# Mutating a minibinder against a Nocardia Clp R domain

Target, from a Clp R domain-containing protein of Nocardia uniformis: MTTVPPAANDATSEPRRDVCSPELLRLLDDALAVADSGGAEQVGIEHIVLAMLLHTRNIPIPALLDIGLDPTIAFARLAEFARREMETRCLTT

Starting binder, 83 residues: SEELLKILEEEEKRLERAIRDLEGSGREDLLDALRIALDIVKKVKKFVRKSKDKEARRRVVSLIVFMANLILSIAKEEKKAQQ

Structure prediction before any mutation:
Amino acid sequence: MTTVPPAANDATSEPRRDVCSPELLRLLDDALAVADSGGAEQVGIEHIVLAMLLHTRNIPIPALLDIGLDPTIAFARLAEFARREMETRCLTT
Amino acid sequence: SEELLKILEEEEKRLERAIRDLEGSGREDLLDALRIALDIVKKVKKFVRKSKDKEARRRVVSLIVFMANLILSIAKEEKKAQQ
Repeated sequence: MTTVPPAANDATSEPRRDVCSPELLRLLDDALAVADSGGAEQVGIEHIVLAMLLHTRNIPIPALLDIGLDPTIAFARLAEFARREMETRCLTT
Repeated sequence: SEELLKILEEEEKRLERAIRDLEGSGREDLLDALRIALDIVKKVKKFVRKSKDKEARRRVVSLIVFMANLILSIAKEEKKAQQ
């Protein structure tokens, strides 16, 4: 049995769940599942956007499909492009 | 609602302008993203006209506006870089 103090040196490896709303925690769990199913090492903006599309009841996916919009495909493409651009800009600026 | 449609029409104009400004720039990936965002805006306009669910309309519009503005900010930085 090993007791280790919390990461008190201000370097945190995970967000503090006690300051997050239950809806935010559920969204983060959904984003982790999306990232894991895609083989990603980290959760990025693209996974959060997809989690919002797939797992919130306030996005009416069937009604959007009915008018010819597949939001999981369309928004995922935008989110992946944005993620790539943010990585590139971080490395070059 | 007419408010949501006006918001979407402004985004549509911004996206069309960004596409025109960057045609021939060689950034085909960015142009692709702008065109996808534009297509989504046009389809969300149809959804807003048909749906009676005010909360769903607002949420869908908020999502596309967020994503379109993100792509537009990338387009703005690209236009600056090409000057």

The binder's second and third helices lay across a mostly helical site. The target offered a nonpolar surface running from Pro60 and Leu64 through Phe75 and Leu78 to Phe81, with Glu85 and Arg89 at one end. All structures and outcomes here were computed, not measured, and may be mistaken.

## 1. V60R

The binder's Val60, on helix 3, rested against target Pro60 and Leu64. Relative to the starting design, V60R made the predicted interaction much weaker. No reliable pose emerged, probably because a long, charged arginine suits this nonpolar patch poorly.

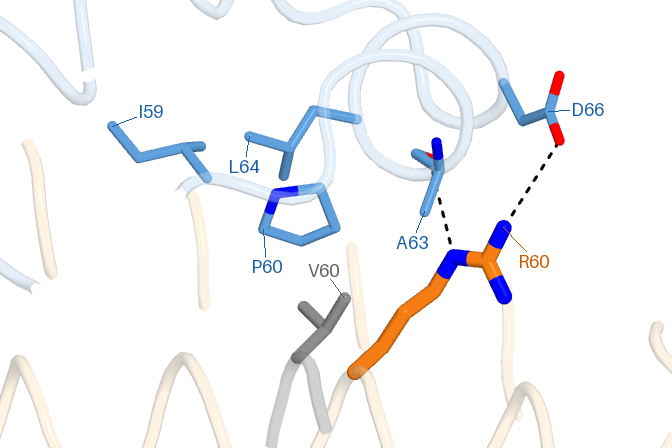
V60R near target Pro60 and Leu64, with the old side chain gray, the new one orange and the target's residues blue. Only one of the repeated predictions is pictured each time, with dashes for its possible hydrogen bonds; some don't hold up in repeat predictions, and the text doesn't count them.

## 2. I40V

Ile40, on binder helix 2, touched target Leu69, Ala74, Phe75 and Leu78. The I40V variant was predicted to bind about as well as the current lead, still the starting design, which stayed. Valine kept only Leu69 and Phe75, suggesting that isoleucine's extra reach was dispensable.

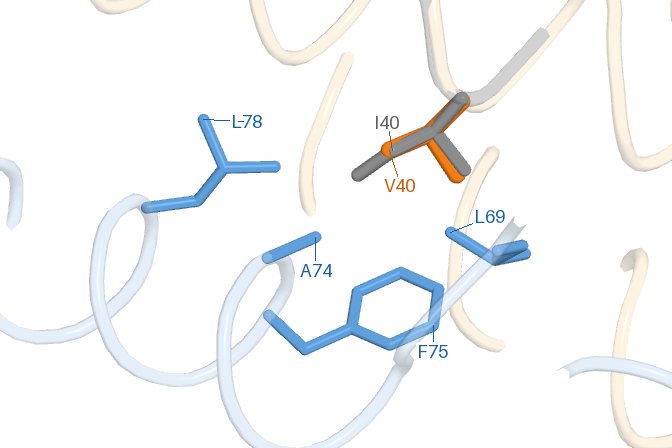
I40V beside target Leu69, Ala74, Phe75 and Leu78.

## 3. L63V

The binder's Leu63 sat against target Leu53 and Phe75. L63V yielded a looser binder in the prediction and was dropped. Valine kept both partners and added Met52, so lost contacts were no explanation. Its branching near the backbone may suit helix 3 less well.

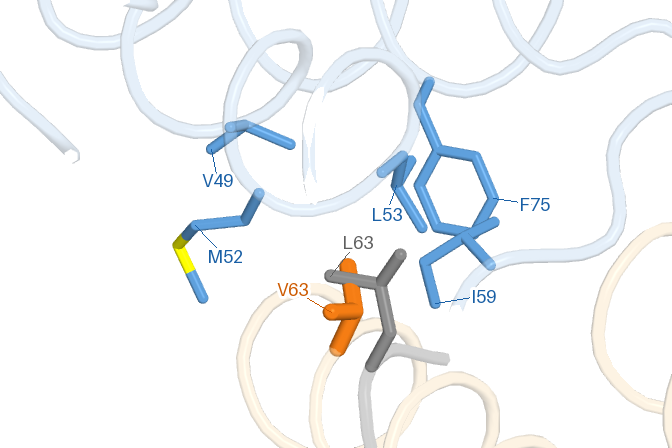
L63V among target Met52, Leu53 and Phe75.

## 4. F47D and I74R

Binder Phe47 covered target Pro60, Ala63 and Leu64, while Ile74 met Phe81 and Glu85 and made a backbone hydrogen bond with Arg89. Under F47D and I74R, predicted binding was far worse, with no dependable pose. Charges had replaced nonpolar groups at both ends of the interface, and either could have been responsible.

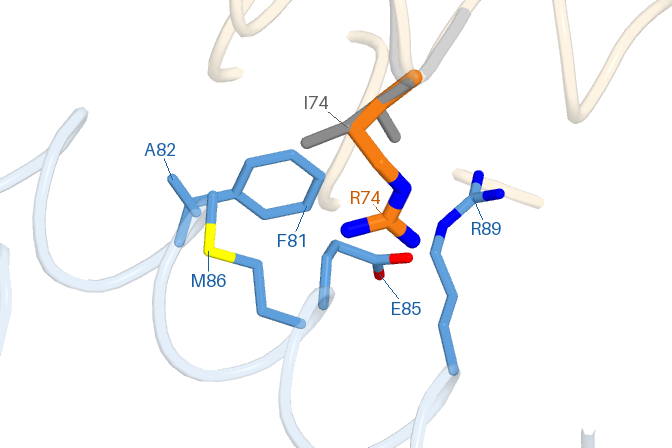
I74R overlaid on the lead's pose, near target Phe81, Glu85 and Arg89.

## 5. A37V, E77I and E78P

The binder's Ala37 touched target Leu78, its Glu77 leaned on Arg89, and its Glu78 grazed that same arginine. Together, the mutations made the modelled interaction much weaker and left the pose uncertain. Crowding at Leu78, lost acidic partners for Arg89 and a proline-distorted helix were all plausible causes.

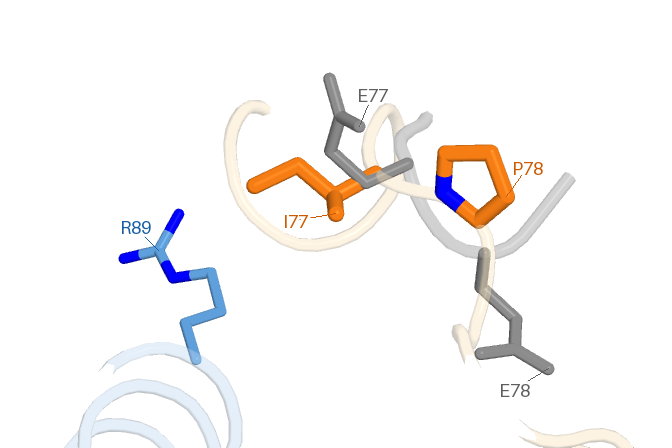
E77I and E78P beside target Arg89.

## 6. R59K, M67L and L70V

On binder helix 3, Arg59 brushed target Asn58 and Ile59. Met67 reached Val49, Phe75, Leu78 and Ala79, and Leu70 met Ala82 and Met86. This variant was a weaker predicted binder than the current lead.

Lys59 gained a hydrogen bond to the target's Arg57 backbone, and binder Leu63 picked up Ile59. However, Leu67 kept only Phe75, and Val70 hardly reached Ala82. Thinner packing may have outweighed the gains, though no single mutation could be blamed.

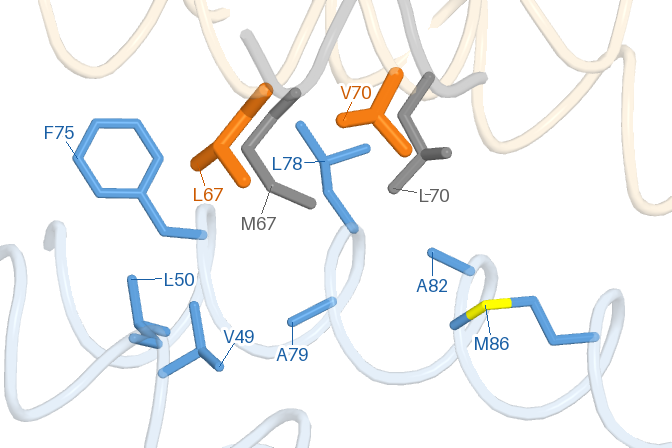
M67L and L70V facing target Phe75, Leu78 and Ala82.

## 7. D29E and F47Y

Binder Asp29 touched target Phe81, close to the like-charged Glu85, and Phe47 covered Pro60, Ala63 and Leu64. D29E with F47Y yielded roughly equivalent predicted binding, so the lead stayed. Glu29 still met Phe81 without the close charge pairing, and Tyr47 kept the same partners, consistent with either aromatic ring serving there.

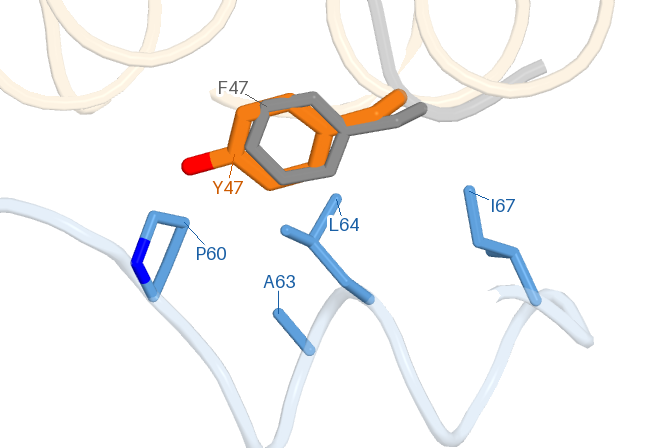
F47Y against target Pro60, Ala63 and Leu64.

## 8. R27H, A56L and E77Y

Arg27, in a binder loop, formed a salt bridge with target Glu85. Binder Ala56 touched Pro60, and Glu77 touched Arg89. Under these mutations, computed binding was far worse, and the binder could not be placed reliably. Histidine probably could not sustain the salt bridge, and leucine may have crowded Pro60, but the effects were inseparable.

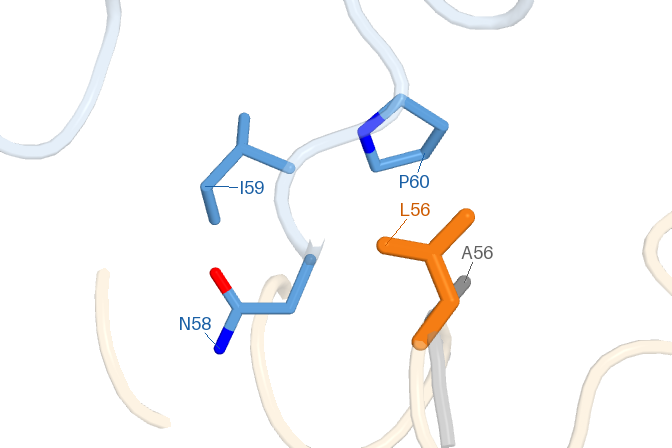
A56L overlaid on the lead's pose, near target Asn58, Ile59 and Pro60.

## 9. R59N and I64S

The binder's Arg59 only skimmed target Asn58 and Ile59, while Ile64 pressed on Phe75. Relative to the current lead, R59N with I64S made the predicted interaction stronger, and both were carried forward.

Asn59 lay against target Arg57 and hydrogen-bonded to its backbone, while Ser64 just grazed Phe75. Binder Ile71 gained Leu78, although Ala37 lost it and Leu70 lost Met86. The new bond may have helped, as may less bulk beside Phe75. Lysine had made that bond in a weaker variant, so it was no guarantee.

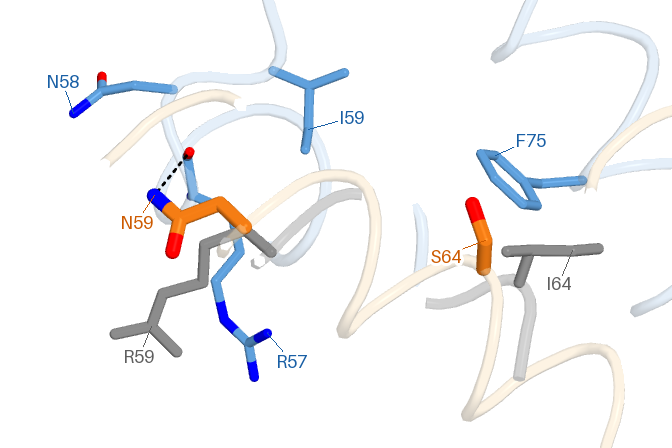
R59N and I64S with target Arg57, Ile59 and Phe75.

## 10. L70P

Binder Leu70 now rested only on target Ala82. The L70P variant was a stronger predicted binder and became the current lead.

Pro70 scarcely touched Ala82, but binder Ala37 regained Leu78 and Phe66 met Leu53. Proline usually disrupts helices, and here it may have let helix 3 settle differently against the target. Its own contacts did not explain the gain.

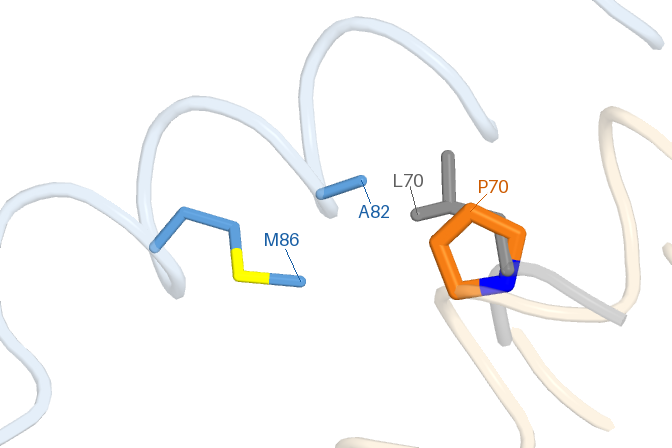
L70P opposite target Ala82 and Met86.

## 11. L30E

Leu30, on binder helix 2, lay against target Phe81. L30E yielded a much looser predicted binder, with no trustworthy pose. Glutamate likely made a poor cover for the aromatic ring and may also have been repelled by the target's Glu85.

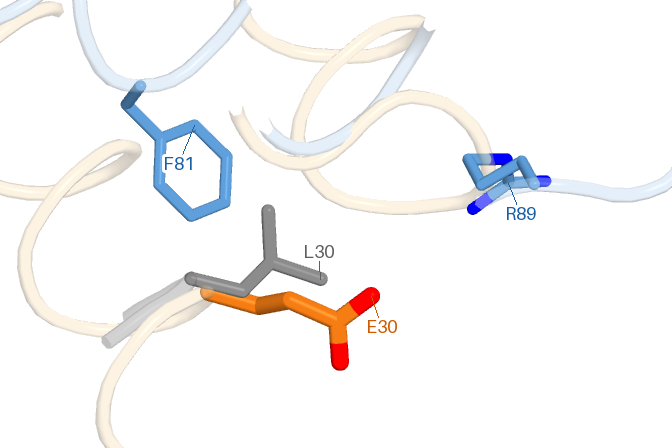
L30E overlaid on the lead's pose, near target Phe81 and Arg89.

## 12. I40A, S64T and M67H

All three binder positions bordered target Phe75. Ile40 also touched Leu69, Ala74 and Leu78, and Met67 reached Leu78 and Ala79. Under these mutations, predicted binding was better, and all three entered the lead.

Ala40, Thr64 and His67 each met Phe75, and His67 kept Leu78. Elsewhere, binder Phe47 picked up Ala63 and Phe66 gained Val49. Compact side chains around Phe75 may have allowed closer seating, but the credit belonged to the set.

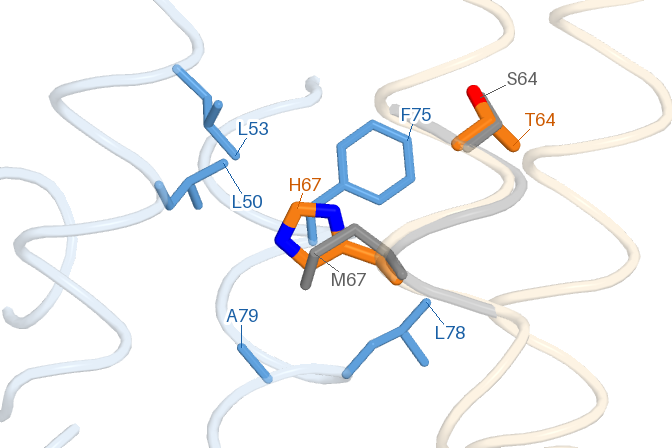
M67H and S64T near target Phe75 and Leu78.

## 13. V44D and K46R

Binder Val44 lightly touched target Leu69, and Lys46 lay along Ile67. The pair made the modelled interaction much weaker than the lead's, leaving no credible pose. Aspartate was the likelier culprit, since it put a charge beside a leucine and is unfavorable in helices, but it was not tested alone.

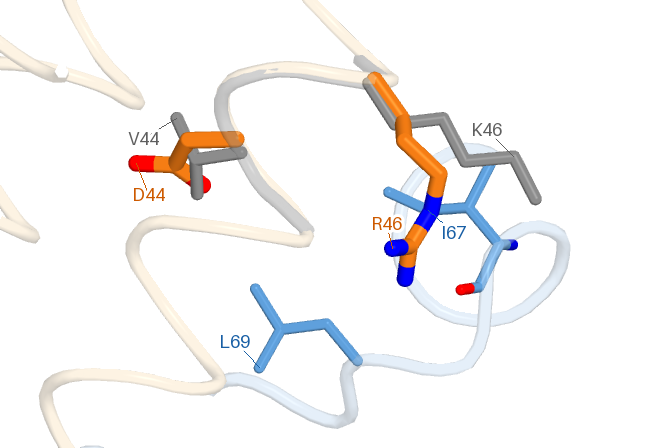
V44D and K46R overlaid on the lead's pose, near target Ile67 and Leu69.

## 14. R27K, A56F and E78Q

Binder Arg27 paired with target Glu85, Ala56 touched Pro60, and Glu78 was just within reach of Arg89. This variant was a far weaker predicted binder, and its placement was unresolved. Two mutations were conservative, which cast suspicion on the bulky Phe56. Still, both variants that enlarged Ala56 also replaced Arg27.

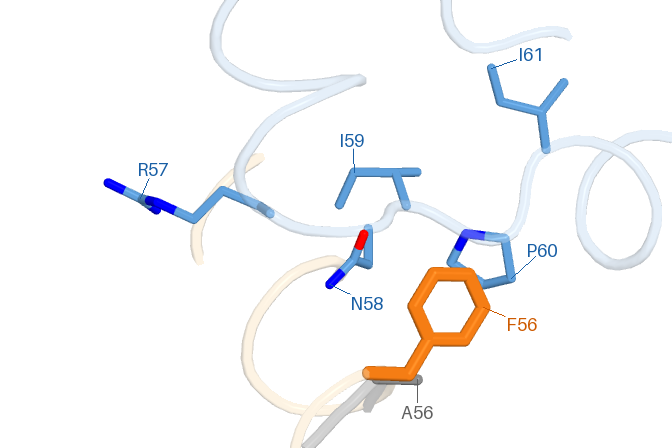
A56F overlaid on the lead's pose, near target Ile59, Pro60 and Ile61.

## 15. N59S

The binder's Asn59 lay against target Arg57 and hydrogen-bonded to its backbone. N59S yielded a binder predicted to be about equal to the current lead, so asparagine stayed. Serine kept the bond without the packing, suggesting that the packing mattered little.

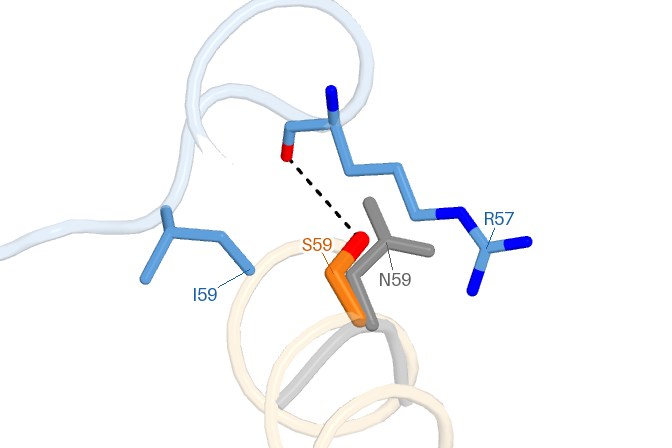
N59S beside target Arg57 and Ile59.

## 16. N59Y

This mutation replaced the same binder asparagine, with its bond to target Arg57. Under N59Y, predicted binding was worse. Tyrosine bonded to the target's Leu53 backbone instead, while binder Ala40 and Thr64 lost Phe75 and Leu63 lost Ile59. The large ring probably nudged the binder out of position.

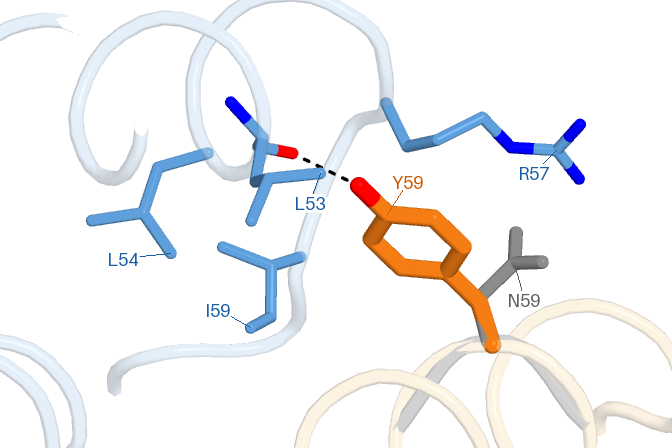
N59Y among target Leu53, Leu54, Arg57 and Ile59.

## What this target wants

The best design was variant 12, carrying I40A, R59N, I64T, M67H and L70P. It had a confidently modelled interface and was predicted to bind far better than the start.

Final binder: SEELLKILEEEEKRLERAIRDLEGSGREDLLDALRIALDAVKKVKKFVRKSKDKEARRNVVSLTVFHANPILSIAKEEKKAQQ

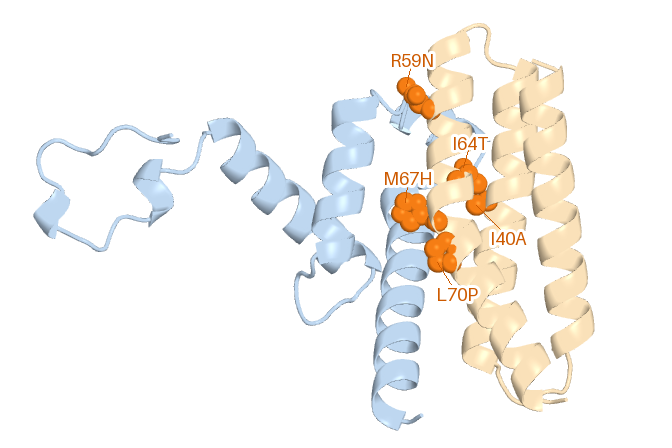
The final complex, with the target pale blue, the binder pale orange and side chains that differ from the start as orange spheres.

The predictions favor nonpolar cover at both ends of the site. Binder Val60 and an aromatic residue at 47 covered target Pro60 and Leu64, while Leu30, Ile71 and Ile74 gathered around Phe81. In between, binder Leu63 was preferred to valine against Leu53 and Phe75.

Around target Phe75, they favor the compact combination of binder Ala40, Thr64 and His67. Binder position 59 suited a small polar residue, asparagine or serine, bonded to the target's Arg57 backbone. Proline beat leucine at binder position 70, though that may be specific to this scaffold.

Above all, they argue against charges on the nonpolar face, most clearly at binder positions 30 and 60, and against tyrosine at 59. On evidence from combined mutations only, they also favor keeping binder positions 44, 47 and 74 uncharged, Ala56 small, and Arg27 paired with target Glu85.